# Tuning a minibinder against a Roadblock/LC7 protein

The target is a Roadblock/LC7 domain-containing protein from an Anaerolineae bacterium.

Target sequence: MTTKKRSERLADALVELLRESSDIDGAAIVGVDGLVYSANVPQKALDEEMVGATSAAILGLSKRSVGQLKRGDFKQALIQGDDGNIIVTSLNEETLLIGLTPNDVNLGMAFAETRNMIATLTAIL

The starting design, a helical minibinder of 83 residues: SPEERAARDSRIAVTARDHAGELDDLNPEEQEEQLEEIASLLRQIESPRRQRIALMAVLLEIGAMPDEELRALAERILAPVGQ

Co-folded model of the target and the binder:
């Protein structure tokens, strides 16, 4: 049996997430060091290296914050901007799922949708 | 092996970012020493692309800190790494 490459399976998973979700309109899989494994984002001006570096910095602060406030290990973060939201979700010790939303979405749903992808993505990774 | 070098670069990048996050807890003399260590770590990253990303992540963390003198010191010490 021929299997798809990991990179293709990751890209397919992101396409499916964006197709199935009414709340998430961009996504990326990023290493904890900032390296982008796969990205599917609608904004063509976004620099992939900037997405990766930004995600790594958010992770660093978030991990310190939950540790200092005795909330355990980092799981998920929401950053709200004027033109949309960023959801950062831990996949495993090495990788993150970045979800982008427009304004005025069901954030509970968006959180659940990113969490529901953990098993699928970690099986590929 | 390429995989071992990538894993080493990744660990260095994470360490540098973690060191950057600790800067707020340090006095000015310790901050300067830690920034020199961060610069040394970043220079050890073999992949130029990974080095750029790691430097950018470090600068983003420091840029979010309220201490303007720390940010200026960090720019001075870390800018040569990004050449």
């Amino acid at each position: 049996m021929t299997t798809k490459k990991r990179s293709e399976r990751l890209a397919d998973a992101l396409v499916e997430l964006l197709r199935e979700s009414s709340d998430i309109d961009g996504a990326a899989i990023v290493g904890v060091d900032g390296l982008v494994y796969s990205a599917n984002v609608p904004q063509k001006a976004l620099d992939e290296e900037m997405v990766g570096a930004t995600s790594a910095a958010i992770l660093g602060l978030s991990k310190r914050s939950v540790g200092q406030l005795k909330r355990g290990d980092f799981k998920q973060a929401l950053i709200q901007g004027d033109d949309g939201n960023i959801i950062v979700t831990s996949l495993n010790e090495e990788t993150l799922l970045i979800g982008l939303t427009p304004n005025d979405v069901n954030l509970g749903m968006a959180f659940a949708e990113t969490r529901n992808m953990i098993a699928t993505l970690t099986a590929i990774l | 092996s390429p995989e071992e070098r990538a894993a080493r670069d990744s660990r260095i990048a994470v360490t540098a970012r973690d060191h950057a996050g600790e800067l707020d807890d340090l006095n000015p003399e310790e901050q300067e020493e830690q920034l020199e260590e961060i610069a040394s770590l970043l220079r050890q990253i073999e992949s130029p692309r990974r080095q750029r990303i790691a430097l950018m992540a470090v600068l983003l963390e420091i840029g979010a800190m309220p201490d303007e003198e720390l940010r200026a010191l960090a720019e001075r010490i870390l800018a040569p790494v990004g050449q």

The site on the target is mostly helical. Small and nonpolar residues, including M50, A53, A56, A57, G60 and L61, run between acidic E49 and basic K63 and R64. Alongside lies a loop carrying V32, D33, G34 and L35. The binder faces this surface with helices 1 and 3.

Nothing here was measured: all structures and outcomes come from a structure prediction model. Each step applies script-chosen substitutions to the best design so far, called the reference.

## Step 1: G21→S

Binder G21, in helix 1, only grazes target R64. With serine there, predicted affinity is lower, and the starting design remains the reference. The model cannot place the variant reliably, so there are no new contacts to read. Possibly even a small side chain crowds the target here.

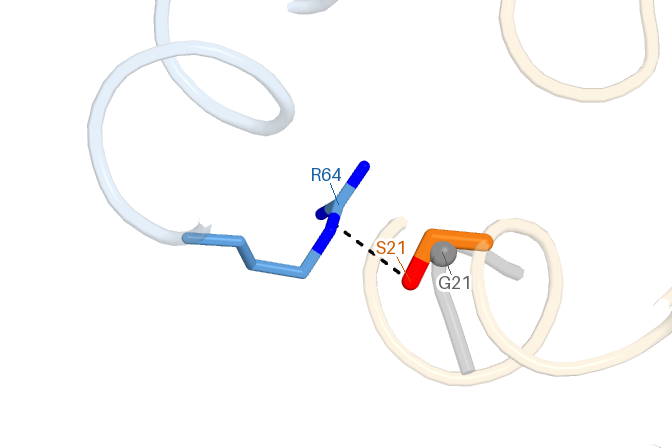
G21→S beside target R64, with the old residue in gray, the new side chain in orange and the target in blue. These views use one predicted model apiece and draw its polar contacts as dashes; a bond that most other predictions lack is treated as absent in the text.

## Step 2: R17→V + R52→Y

In binder helix 1, R17 hydrogen-bonds to the backbone of target V32 and A56 and rests against A56. In helix 3, R52 forms a salt bridge with target E49. Replacing both lowers predicted affinity, and the pair is dropped.

No dependable binding arrangement emerges. Valine's side chain cannot donate hydrogen bonds and tyrosine has no positive charge, so either substitution could be responsible.

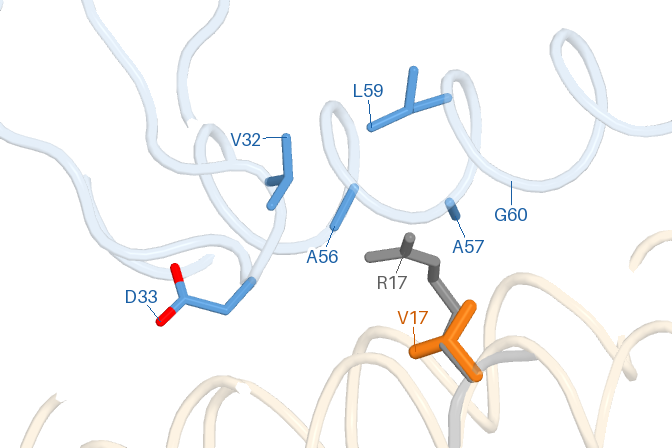
R17→V overlaid on the reference pose, near target V32, D33, A56 and G60.

## Step 3: S10→N + R17→F

Binder S10, in helix 1, touches and hydrogen-bonds to target D33, while binder R17 bonds to the target backbone. Predicted affinity comes out lower, so neither substitution is kept.

The binder's placement is uncertain. Phenylalanine has no polar group to offer the backbone, and asparagine is bulkier than serine, but this step cannot separate their effects.

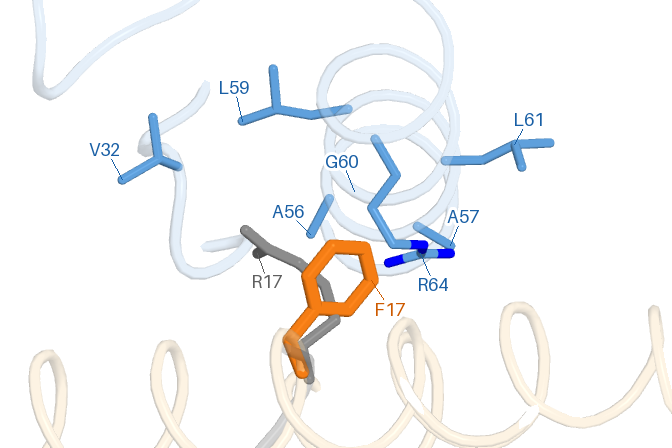
R17→F overlaid on the reference pose, near target V32, A56, G60 and R64.

## Step 4: V14→I + R49→E

Binder V14, in helix 1, sits against target V32 and D33, and binder R49, in helix 3, brushes target L35 and E49. Predicted affinity is about the same, and the reference stands.

The new I14 touches D33 but not V32, and the new glutamate lies near the like charge of target E49. Both changes may be tolerated, or their effects may cancel.

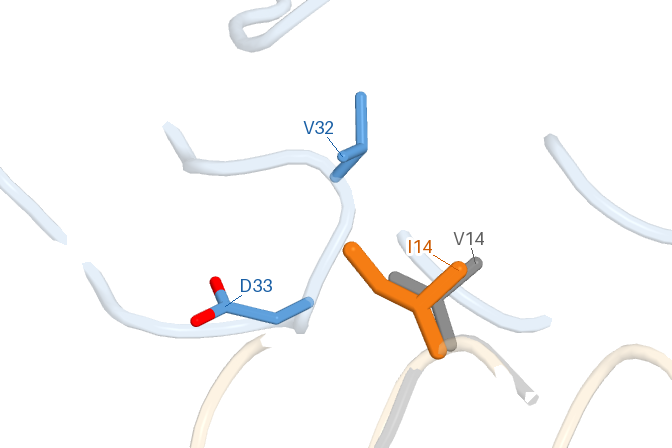
V14→I beside target V32 and D33.

## Step 5: M56→I

Binder M56, in helix 3, lies across target E49, M50 and A53. Isoleucine gives lower predicted affinity and is discarded.

The model finds no convincing pose. Both residues are hydrophobic, so shape is a likely factor: methionine is long and flexible, whereas isoleucine branches close to the backbone and reaches less far.

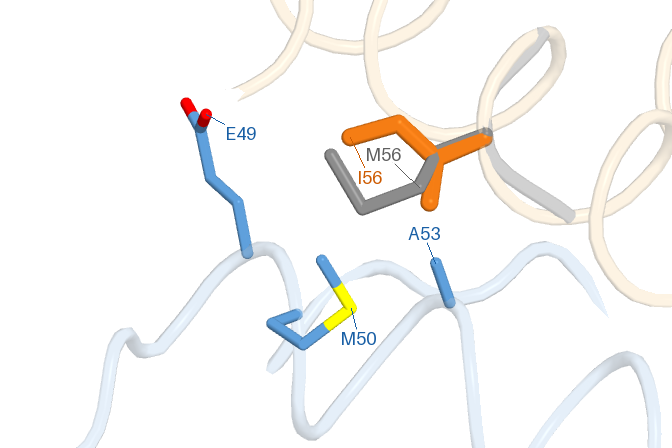
M56→I with target E49, M50 and A53.

## Step 6: E61→M

Binder E61, in helix 3, touches target A57 and forms a salt bridge with target R64. With methionine, predicted affinity is much higher, and this variant becomes the reference.

M61 nestles against target A57, G60 and L61, a nonpolar patch that probably suits it better than a carboxylate. Target R64 finds other partners, making salt bridges with binder D24 and D25 and a hydrogen bond with the backbone of binder G21. Binder R17 loses its bond to target A56. Giving up a salt bridge can evidently pay when packing improves and the charge is satisfied elsewhere.

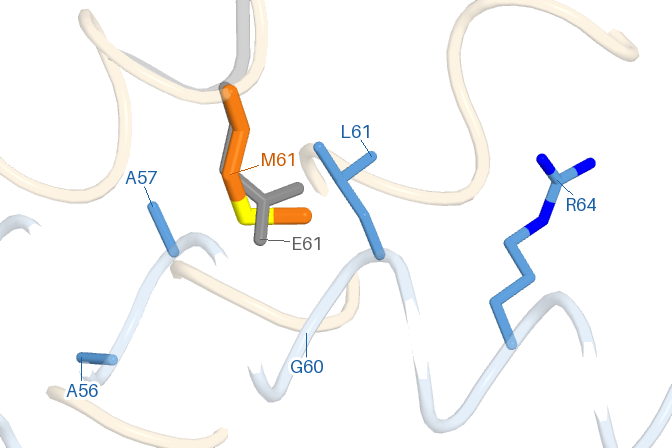
E61→M among target A56, A57, G60, L61 and R64.

## Step 7: R17→Y

Binder R17 now bonds to the backbone of target V32, touches G60 and sits near positively charged K63. Tyrosine raises predicted affinity and is carried forward.

Y17 hydrogen-bonds to the backbone of target D33 and leans on D33 and A56. It likely helps by removing charge repulsion while keeping a backbone bond. Valine and phenylalanine cannot make that bond, although neither was tried alone.

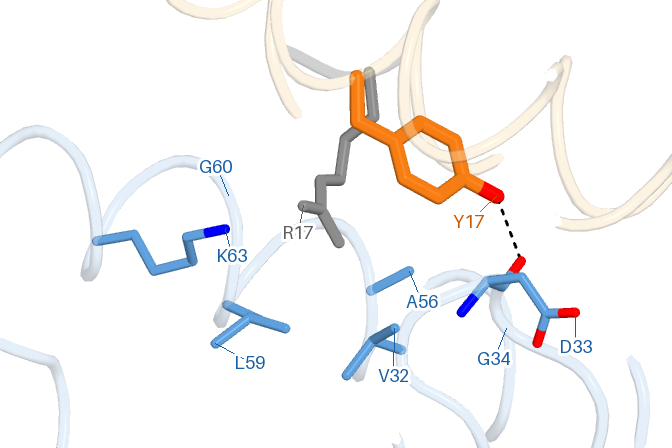
R17→Y near target V32, D33, A56, G60 and K63.

## Step 8: V14→I + E22→D + A57→M

In binder helix 1, V14 contacts target V32 and D33, and E22 just reaches target R64. In helix 3, binder A57 meets target A53. Together the substitutions send predicted affinity much lower, and all are dropped.

I14 keeps only D33, D22 forms a salt bridge with R64, and M57 presses on target D33, A53 and A56. Binder Y17 abandons D33 and A56 for target A57 and G60. The methionine may be pushing the tyrosine out of place, though its effect is not isolated.

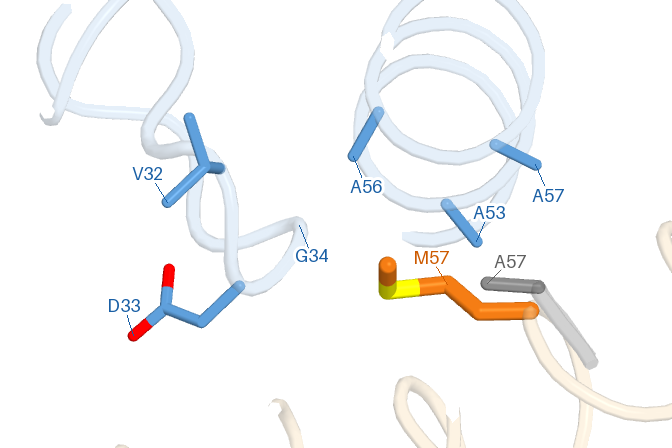
Binder A57→M near target D33, A53 and A56.

## Step 9: S10→N

This time binder S10, a hydrogen-bond partner of target D33, changes alone. Predicted affinity is much lower, so serine stays.

N10 still touches and bonds to D33, but binder V14 loses its contact with that residue. The larger side chain might disturb the fit against the loop, yet the contacts do not explain so large a drop.

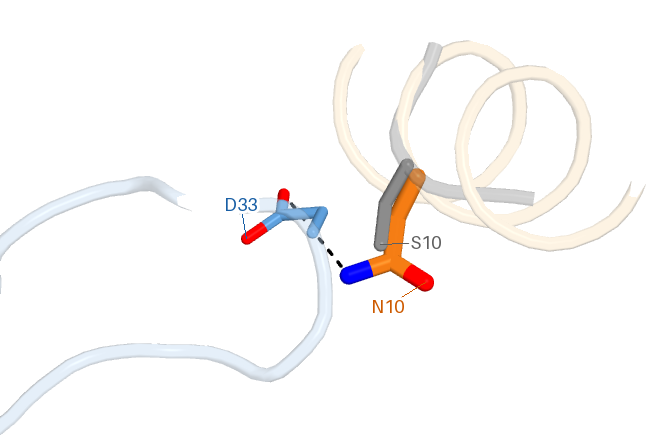
S10→N beside target D33.

## Step 10: R49→E + E75→Q

In the current reference, binder R49 forms a salt bridge with target E49, while binder E75, in helix 4, has no lasting target contact. The pair yields higher predicted affinity, and both substitutions enter the reference.

The contacts offer no explanation: binder E49 now sits near a like charge, target E49, and Q75 finds no regular partner on the target. Neither can be credited alone.

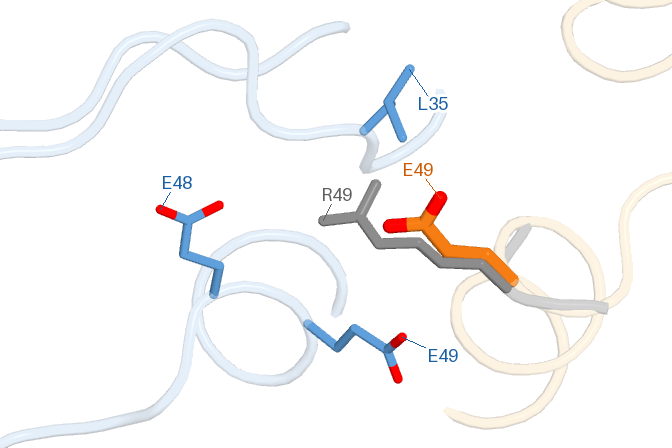
Binder R49→E with target L35, E48 and E49.

## Step 11: E32→R + E49→R

Binder E32, in helix 2, makes no consistent target contact, and binder E49 neighbours target E49. Turning both into arginine leaves predicted affinity essentially unchanged, so the reference keeps its glutamates.

R49 restores the salt bridge, while R32 stays off the interface. This suggests the bridge is worth little, unless the other substitution masks its benefit.

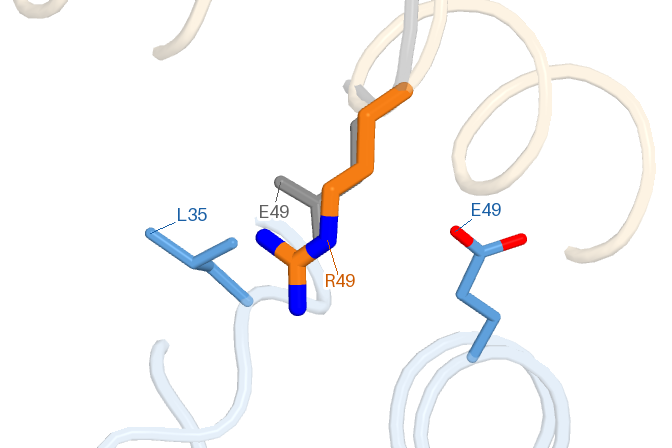
Binder E49→R with target L35 and E49.

## Step 12: R52→D

Binder R52 pairs with target E49 in a salt bridge. Predicted affinity is much lower with aspartate, and arginine is retained.

The variant has no reliable pose. A short, negative side chain probably turns attraction into repulsion. The tyrosine in step 2 also removed the positive charge, consistent with this bridge mattering more than the one from binder position 49.

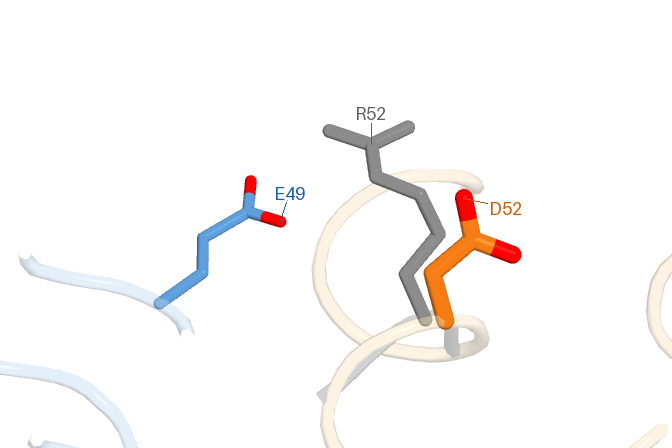
R52→D overlaid on the reference pose, beside target E49.

## Step 13: R50→I

Binder R50, in helix 3, forms a salt bridge with target D33. Swapping it for isoleucine makes predicted affinity much lower, and the reference holds.

The model no longer settles on a trustworthy complex. Isoleucine lacks arginine's reach and charge, so it likely leaves D33 surrounded by binder residues without a countercharge.

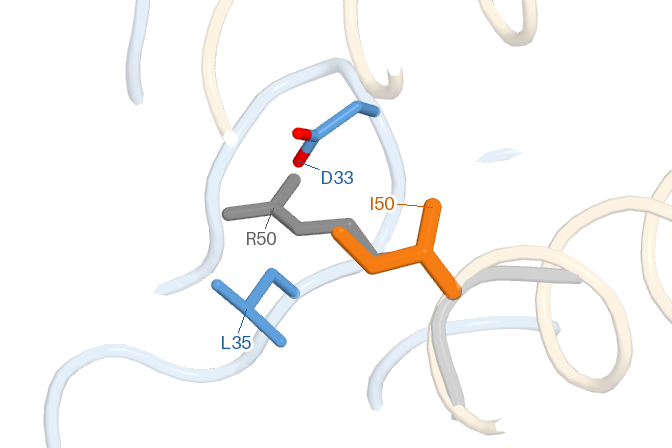
R50→I overlaid on the reference pose, near target D33 and L35.

## Step 14: A13→L + G21→D + M56→E

Binder A13, in helix 1, skims target D33, the backbone of binder G21 bonds to target R64, and binder M56 covers target M50 and A53. The result is much lower predicted affinity, and none of the three is kept.

The pose is too uncertain to interpret. Putting glutamate against a nonpolar surface is a plausible cause, but binder position 21 also responded poorly to serine, and the leucine may contribute.

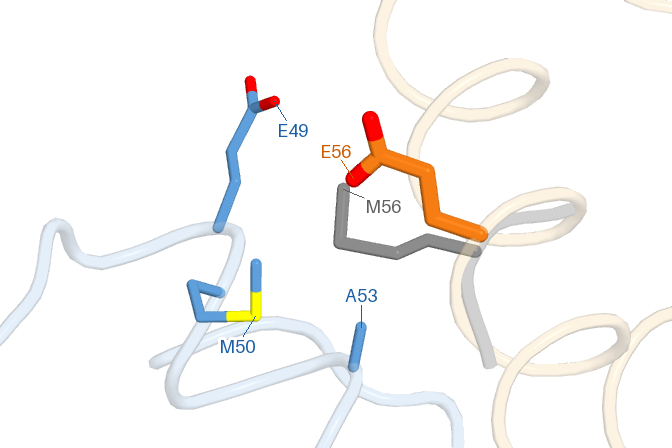
M56→E overlaid on the reference pose, near target E49, M50 and A53.

## Step 15: M61→V

Binder M61 spans target A57, G60 and L61. With valine in its place, predicted affinity is much lower, so methionine remains.

V61 reaches only A57. Binder V14 loses target V32, and binder D18 loses a salt bridge with target K63, although binder E49 gains contact with target E49. Being hydrophobic seems insufficient here without the length to cover the patch.

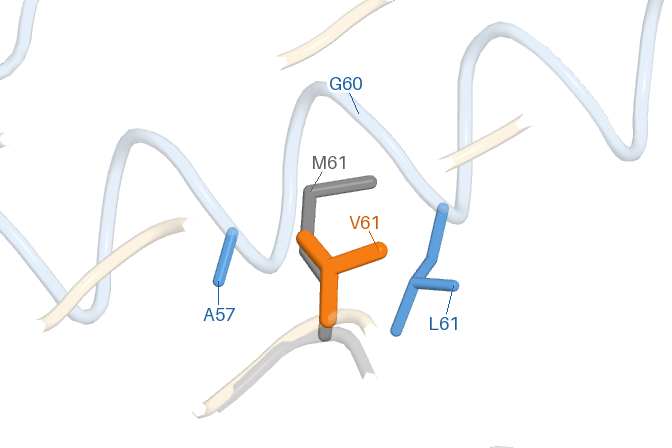
M61→V with target A57, G60 and L61.

## Step 16: E49→R + L59→R + G63→A

All three positions lie in binder helix 3. Binder E49 is close to target E49, while L59 and G63 have no persistent target contacts. Predicted affinity moves higher, making this the new reference.

R49 only lightly touches target L35 and E49, and R59 and A63 remain off the interface. Relief of repulsion could help, as could alanine's greater preference for helices compared with glycine, but the contacts do not single out a cause.

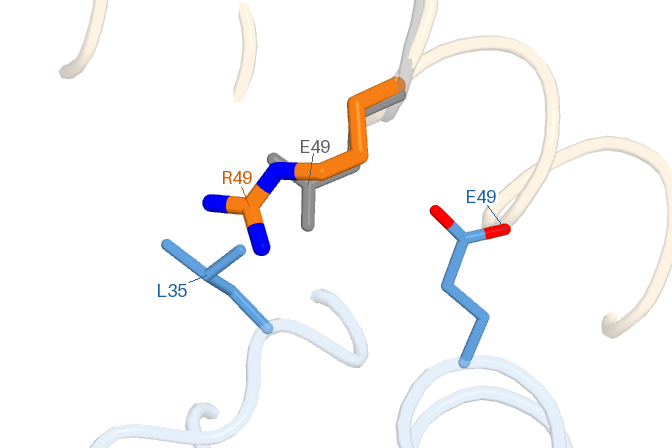
Binder E49→R beside target L35 and E49.

## Step 17: V14→H

Binder V14 rests on V32 and D33 of the target loop. Histidine brings much lower predicted affinity and is set aside.

H14 keeps V32 but loses D33, while binder R49 gains a salt bridge with target E48. The polar ring probably fits the loop less well than an aliphatic side chain. Isoleucine, by comparison, preserved the D33 contact.

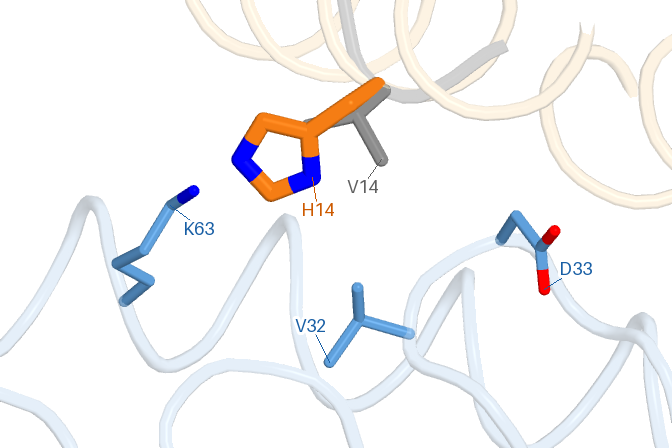
V14→H near target V32, D33 and K63.

## Step 18: A16→I + N27→S + E32→R

Binder A16 is in helix 1, N27 in a loop and E32 in helix 2, and none regularly contacts the target. Predicted affinity stays about level, and the reference is unchanged.

The new residues also stay off the interface, which may explain the neutral result, although binder A13 now settles against target D33.

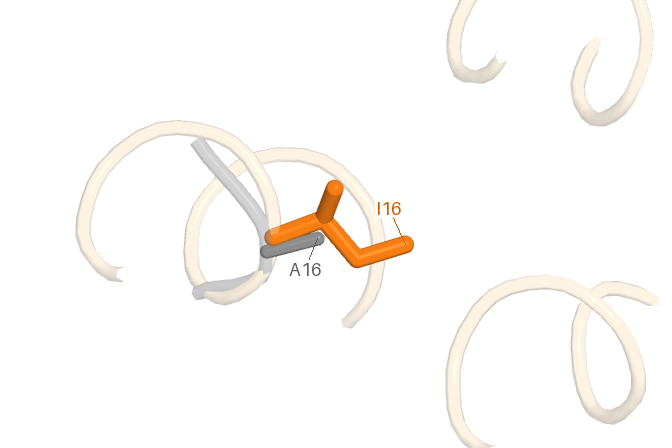
A16→I on the binder, with no target residue near enough to draw.

## The resulting design

The best design comes from step 16 and has much higher predicted affinity than the start, with a confidently modelled interface. It carries R17→Y + L59→R + E61→M + G63→A + E75→Q, while position 49 has returned to its original arginine.

Its sequence: SPEERAARDSRIAVTAYDHAGELDDLNPEEQEEQLEEIASLLRQIESPRRQRIALMAVRLMIAAMPDEELRALAQRILAPVGQ

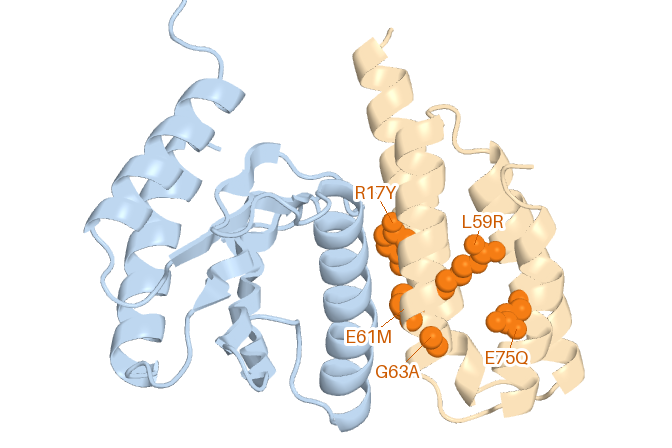
The whole final complex, with the target in pale blue, the binder in pale orange and side chains that differ from the start as orange spheres.

## What this target wants from a binder

The predictions favor a nonpolar face on binder helix 3, formed by I53, M56, A57, L60 and M61, laid along the target's alanine-rich helix. Long, flexible methionine suits positions 56 and 61 better than the branched or acidic residues tried. Binder position 57 is probably best kept small, though that evidence comes from a combined step.

Around target D33, the favored binder residues are a small hydrogen-bonding serine at 10, a compact aliphatic side chain at 14, a tyrosine that bonds to the backbone at 17, and arginine at 50. Complementary charges complete the modelled interface: binder R52 meets target E49, binder D18 meets target K63, and binder D24 and D25 meet target R64, with glycine preferred nearby at binder position 21.

The predictions argue against removing the positive charge at binder positions 50 and 52, enlarging 10 or 21, putting histidine at 14, or shortening either interface methionine. Binder position 49 accepts either charge, a reminder that a modelled salt bridge does not always bring higher predicted affinity.